# Varying a nanobody against ribosomal RNA large subunit methyltransferase H

The nanobody covers a surface of ribosomal RNA large subunit methyltransferase H, from the Terrabacteria group, made of two helices and the strands and loops beside them. One helix presents several hydrophobic side chains, while the other is mostly charged. All structures and binding effects here are computed from modelled interfaces, and none is measured.

Target sequence: MKIKIICVGYLKQKPLNDLIADYKKQIKDITILEIPDEKELQGMKKEGEQILNKISKDEYVIALAIEGKKMTSEAFASVLDKVTTFQTPQITFIIGGSFGLSDEVKERSNMLLSFSDFTFPHQLMRLMLIEQIYRAISILKNHPYHK

Starting nanobody: QVQLQESGGGLVQAGGSLRLSCAASERTGFIHTIGWFRQGPGKEREFAAAILMATGKTYYADSVKGRFTISRDNDKNTVYLQMNSLKPDDTAVYYCAASVYYSGGKYYDPGEYDYWGQGTQVTVSS

Numbering runs sequentially along each chain, without an antibody scheme. Replacements are always in the nanobody, and the residues it touches are the target's. Each variant is compared with the parent sequence, the best design up to that point.

1. The replacements are Arg27 to Lys, Phe30 to Met and Tyr59 to Asp. In CDR1, Arg27 has no steady contact, while Phe30 lies against target Lys82 and Val83 and hydrogen-bonds through its backbone to Gln87. Tyr59, in CDR2, grazes Glu107. Predicted binding is essentially unchanged, and the parent sequence stays. Met30 rests on Phe86 and Gln87, perhaps trading one hydrophobic contact for another; Lys27 and Asp59 make no lasting contact.

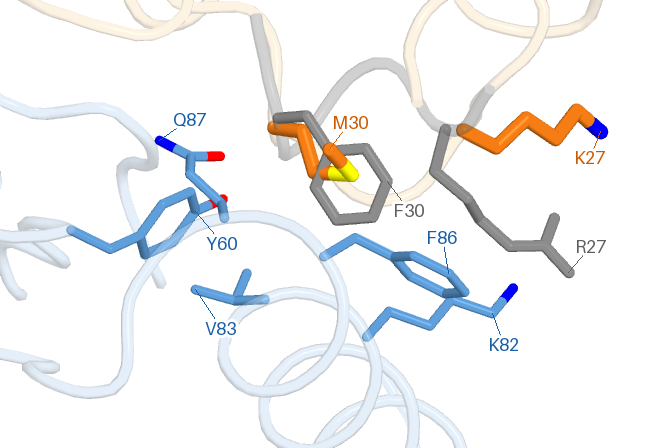
Phe30 to Met and Arg27 to Lys near target Lys82, Val83, Phe86 and Gln87, with old side chains gray, new ones orange and target residues blue. Throughout, dashed lines are the polar contacts of just the one model drawn; a bond that most other predictions lack is treated as absent in the text.

2. Phe30 to Glu alters the same helix contact, and Val100 to Arg alters a CDR3 residue whose backbone bonds to target Gln87. The pair is predicted to impair binding and is dropped. Arg100 keeps the bond, but Glu30 only brushes Tyr60 and Gln87. A carboxylate probably suits this hydrophobic patch poorly.

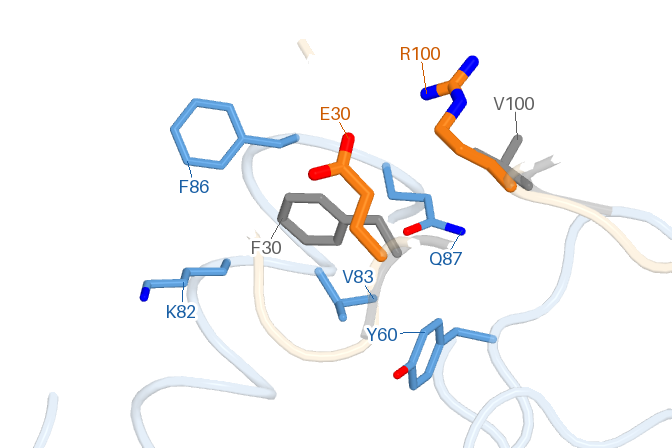
Phe30 to Glu and Val100 to Arg, with target Tyr60, Lys82, Val83 and Gln87.

3. Thr28 to Asp changes a residue without a steady partner, and Tyr101 to Arg removes a ring lying against target Lys57 and Asp58. This variant is predicted to improve binding and becomes the parent sequence. Asp28 meets Phe86, while Arg101 only skims the tyrosine's partners. Nanobody Phe30 gains Val79, His32 gains a bond to the Ser109 backbone, and Ala54 loses Asn110. The benefit may lie in this resettling.

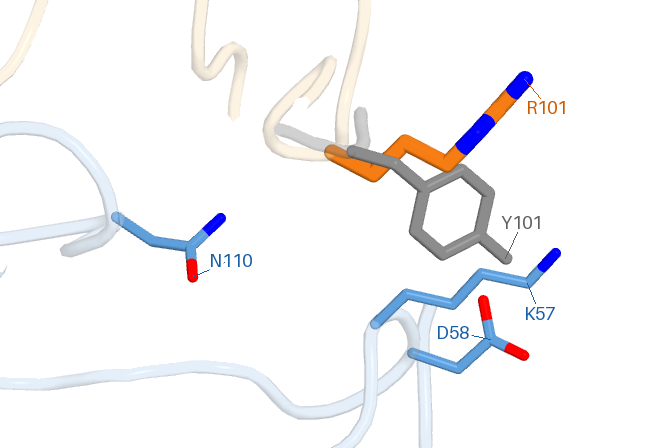
Tyr101 to Arg beside target Lys57, Asp58 and Asn110.

4. Ala54 to Tyr and Tyr102 to Trp enlarge residues that touch target Met111 and the Glu107–Arg108 pair, respectively. Together they are predicted to impair binding severely and are discarded. No reliable pose emerges, so crowding at either site is only a guess.

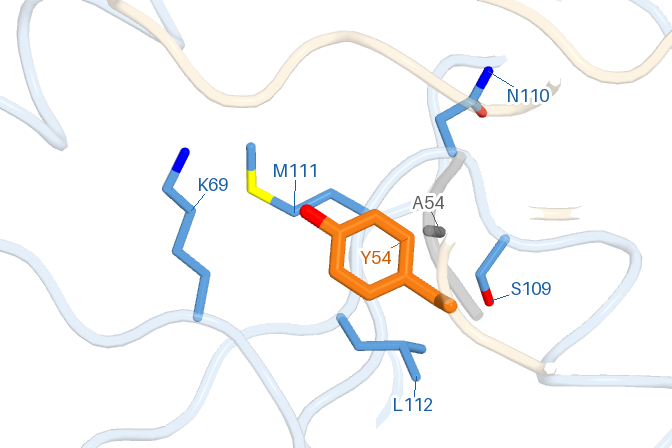
Ala54 to Tyr near target Asn110, Met111 and Leu112.

5. Next come Arg27 to Glu, Phe30 to Leu and Thr55 to Val. Arg27 now grazes target Lys82 and Phe86, Phe30 contacts Tyr60, Val79, Lys82, Val83 and Gln87, and Thr55 touches Lys106. The combination is predicted to improve binding, and all three carry forward. Glu27 has no steady partner and Leu30 keeps only Lys82 and Val83, but Val55 spreads across Lys106, Glu107 and Leu112. That nonpolar contact may help, as may a new bond from nanobody His32 to the Arg108 backbone.

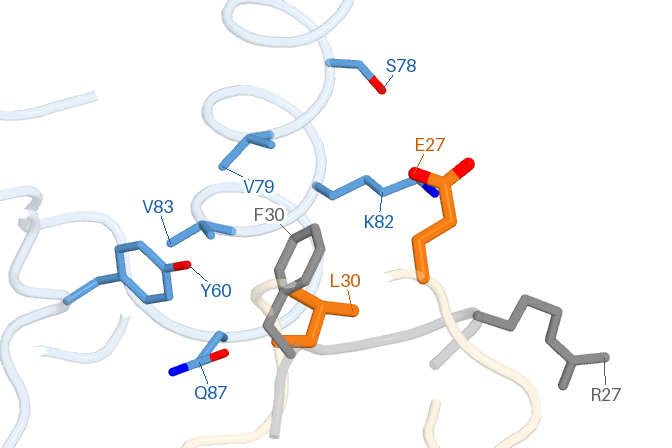
Phe30 to Leu and Arg27 to Glu, with target Tyr60, Val79, Lys82 and Val83.

6. This variant combines Ala54 to Asn, Tyr59 to Phe and Arg101 to Gly. Ala54 touches target Met111, Tyr59 grazes Glu107, and Arg101 sits near the like-charged target Lys57. It is predicted to impair binding sharply and is rejected. Asn54 hydrogen-bonds to Lys106, Glu107 and Ser109, but Phe59 and Gly101 have no steady contacts, and nanobody His32 loses Arg108 and Asn110. The new bonds may not repay those losses or the flexibility glycine adds.

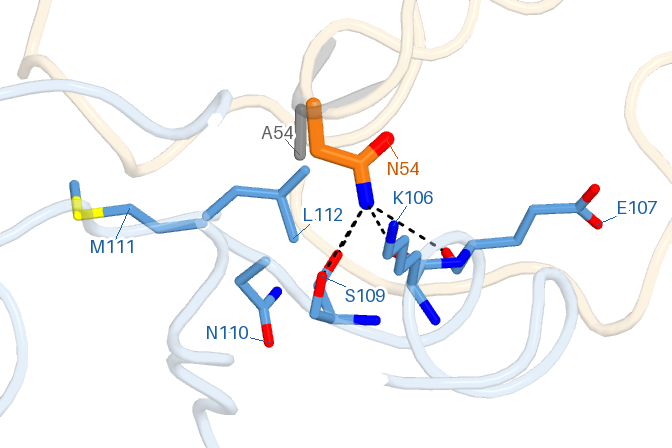
Ala54 to Asn beside target Lys106, Glu107, Ser109 and Met111.

7. Leu30 to Pro and Ala54 to Ser change the contacts with target Lys82 and Val83, and with Met111. They are predicted to impair binding, so the parent sequence stands. Pro30 touches Gln87 instead, and Ser54 bonds to the backbone of Lys106 and Ser109, while nanobody His32 loses its Ser109 bond. A polar residue at 54 may compete with the histidine, though proline could also distort CDR1.

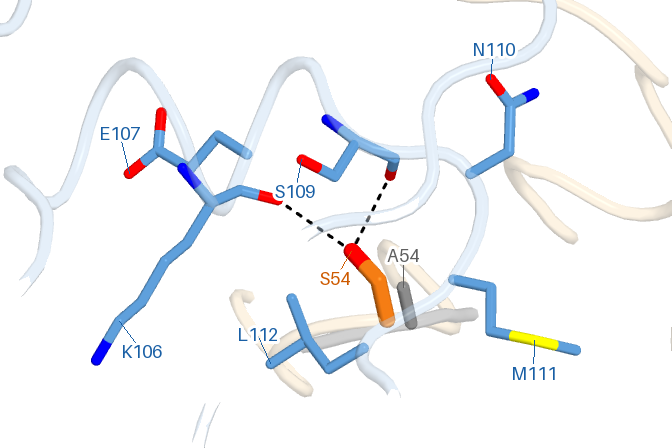
Ala54 to Ser with target Lys106, Ser109 and Met111.

8. Glu27 to His, Leu52 to Lys and Val55 to Lys come together. Glu27 has no steady contact, Leu52 leans on target Glu107, and Val55 covers Lys106, Glu107 and Leu112. The set is predicted to impair binding greatly and is abandoned. The model finds no dependable pose; possibly two added positive charges sit badly near Lys106.

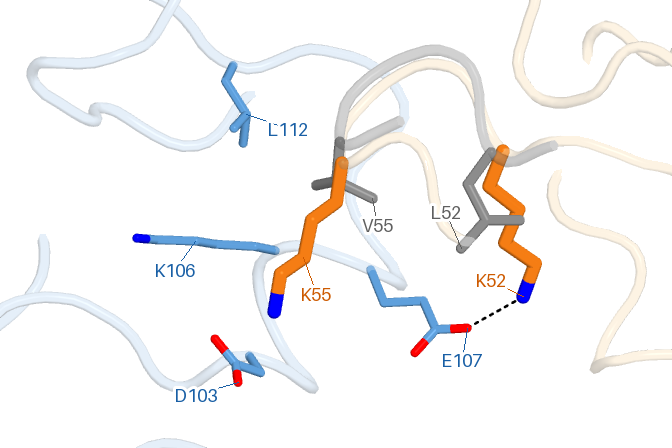
Val55 to Lys and Leu52 to Lys near target Asp103, Lys106 and Glu107.

9. Leu30 to Thr and Val55 to Arg alter the hydrophobic contacts on both helices, at target Lys82 and Val83 and around Lys106. This is predicted to impair binding heavily, and neither is kept. Thr30 hardly reaches Gln87. Arg55 forms a salt bridge with Asp103 but lies against Lys106, so repulsion and lost packing probably outweigh the bridge.

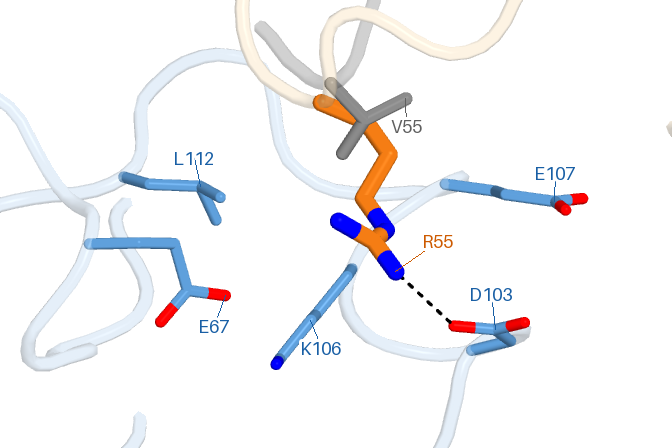
Val55 to Arg with target Asp103, Lys106, Glu107 and Leu112.

10. Gly29 to Leu adds a side chain where the backbone bonds to target Tyr60, and Tyr115 to His changes a CDR3 residue with no steady contact. The variant is predicted to improve binding and is adopted. Leu29 keeps the bond and adds packing against Val79. Since His115 also stays clear of the target, the leucine is the likelier cause.

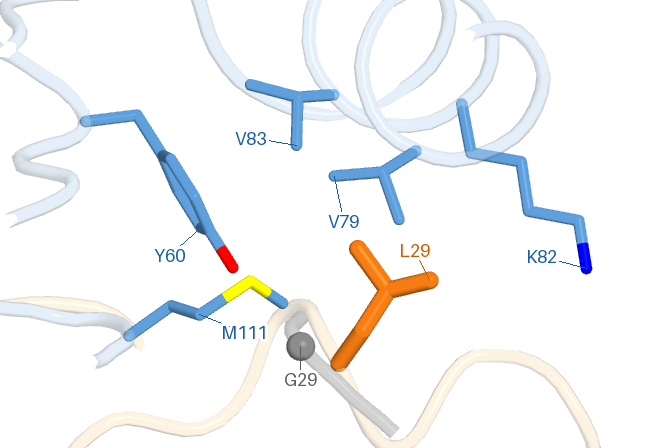
Gly29 to Leu beside target Tyr60, Val79 and Lys82.

11. The replacements are Glu27 to Ile, Leu30 to Trp and Val55 to Tyr. Glu27 has no steady partner, Leu30 now touches only target Val83, and Val55 rests on Lys106, Glu107 and Leu112. The trio is predicted to improve binding, giving a new parent sequence. Ile27 remains unengaged, Trp30 spans Lys82, Phe86 and Gln87, and Tyr55 lies along Lys106 and Glu107 while hydrogen-bonding to Asp103. Rings plausibly suit the aliphatic stems of these long side chains. Nanobody Glu26 also gains a salt bridge to Lys82, and Tyr102 a hydrogen bond to Glu107.

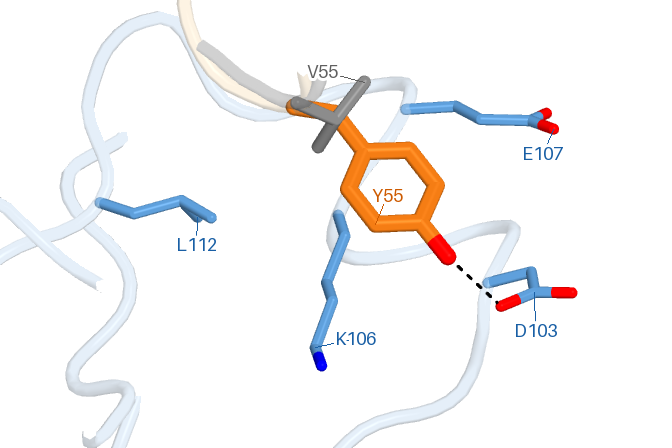
Val55 to Tyr with target Asp103, Lys106 and Glu107.

12. His32 to Leu and Tyr102 to Asp affect adjoining contacts. His32 bonds to the backbone of target Glu107, Arg108 and Ser109, and Tyr102 bonds to Glu107 and lies against Arg108. The change is predicted to impair binding drastically and is set aside. No trustworthy pose results, but leucine cannot make side-chain hydrogen bonds, and aspartate could repel Glu107.

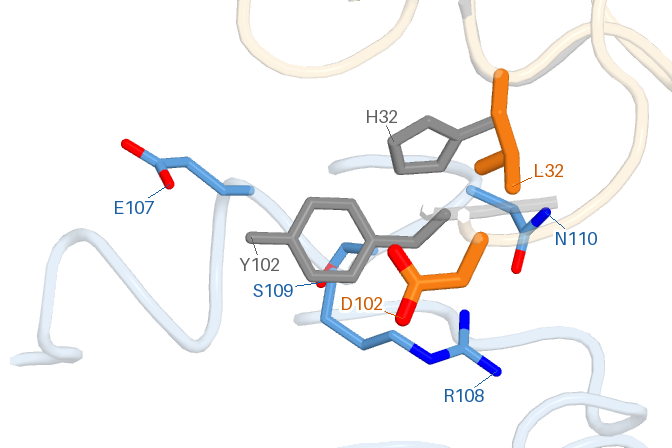
His32 to Leu and Tyr102 to Asp, with target Glu107, Arg108, Ser109 and Asn110.

13. Leu29 to Pro changes a residue touching target Tyr60, Val79 and Lys82, and Tyr55 to Thr removes the ring along Asp103, Lys106 and Glu107. These are predicted to impair binding and are not retained. Pro29 keeps the Tyr60 bond and exchanges Val79 for Val83, while Thr55 reaches only Lys106. Shorter reach at 55 is a likely cost.

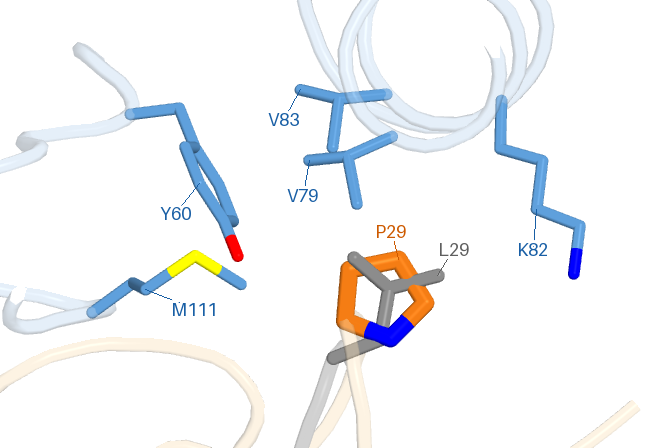
Leu29 to Pro near target Tyr60, Val79, Lys82 and Val83.

14. Leu52 to Val and Tyr102 to Glu both alter residues resting on target Glu107. The pair is predicted to impair binding severely, leaving the parent sequence in place. The pose is too uncertain to interpret, although this variant again swaps a ring for an acid beside Glu107.

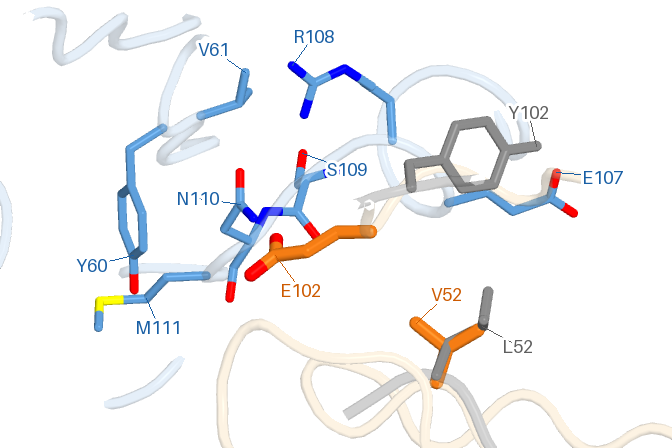
Tyr102 to Glu and Leu52 to Val, laid onto the parent sequence's pose, near target Glu107 and Arg108.

15. Leu29 to Ile, Ala54 to Gly and Lys57 to Met are combined. Leu29 contacts target Tyr60, Val79 and Lys82, Ala54 touches Asn110 and Met111, and nanobody Lys57 forms a salt bridge with Glu107. They are predicted to impair binding markedly and are dropped. The nanobody shifts, Ile29 only grazes Val83 and Gln87, and Gly54 and Met57 lose contact. Giving up several anchors at once probably unseats it.

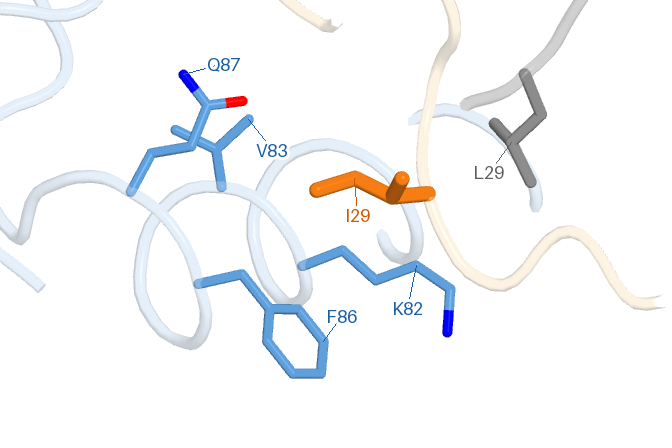
Leu29 to Ile, with the parent sequence laid onto the new pose, near target Val83 and Gln87.

16. Here the replacements are Leu29 to Ser, Tyr55 to Thr and Tyr59 to Trp. Leu29 rests on target Val79 and Lys82, Tyr55 spans Asp103, Lys106 and Glu107, and Tyr59 grazes Glu107. The variant is predicted to impair binding strongly and is rejected. Ser29 retains only the backbone bond to Tyr60, Thr55 only Lys106, and Trp59 no steady contact. Thinner packing on both helices is the probable reason.

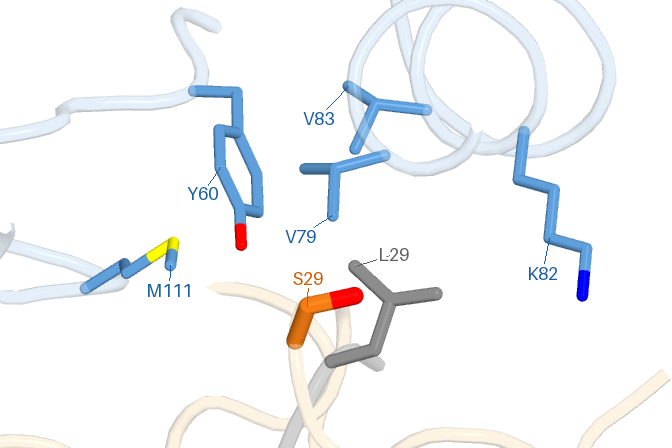
Leu29 to Ser beside target Tyr60, Val79 and Lys82.

The best design is variant 11, predicted to bind far better than the start, with a confidently modelled interface. It carries Ile27, Asp28, Leu29, Trp30, Tyr55, Arg101 and His115. In this model, Asp28 and Arg101 form salt bridges with target Lys69 and Asp58, respectively.

Final nanobody: QVQLQESGGGLVQAGGSLRLSCAASEIDLWIHTIGWFRQGPGKEREFAAAILMAYGKTYYADSVKGRFTISRDNDKNTVYLQMNSLKPDDTAVYYCAASVRYSGGKYYDPGEYDHWGQGTQVTVSS

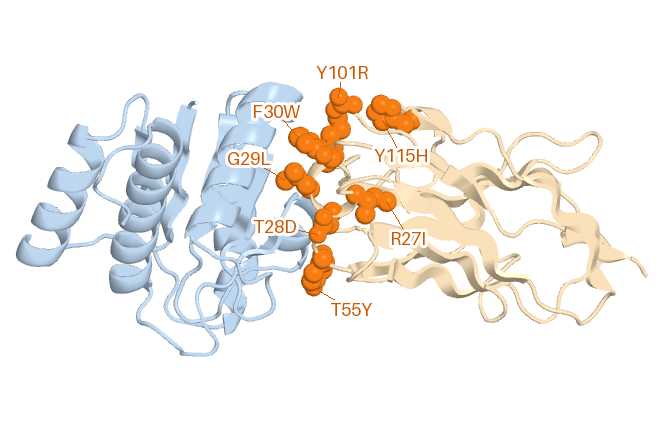
The final complex, with the target pale blue, the nanobody pale orange and side chains differing from the start as orange spheres.

The predictions favor hydrophobic bulk against the target helix running through Val79 to Gln87: leucine at nanobody position 29 and a large residue such as tryptophan at 30. Against the charged helix they favor tyrosine at 55, which both packs and hydrogen-bonds. They also favor keeping His32 for the target backbone, Ala54 beside Met111, and Leu52, Lys57 and Tyr102 around Glu107. Positions 27, 59 and 115 contribute little direct contact.

Because replacements came in groups, single-site lessons are inferences. With that caution, the predictions argue against proline or small polar residues at 29 and 30, acids at 30 or 102, positive charge at 52 or 55, and new polar bonds at 54 that come at the expense of His32.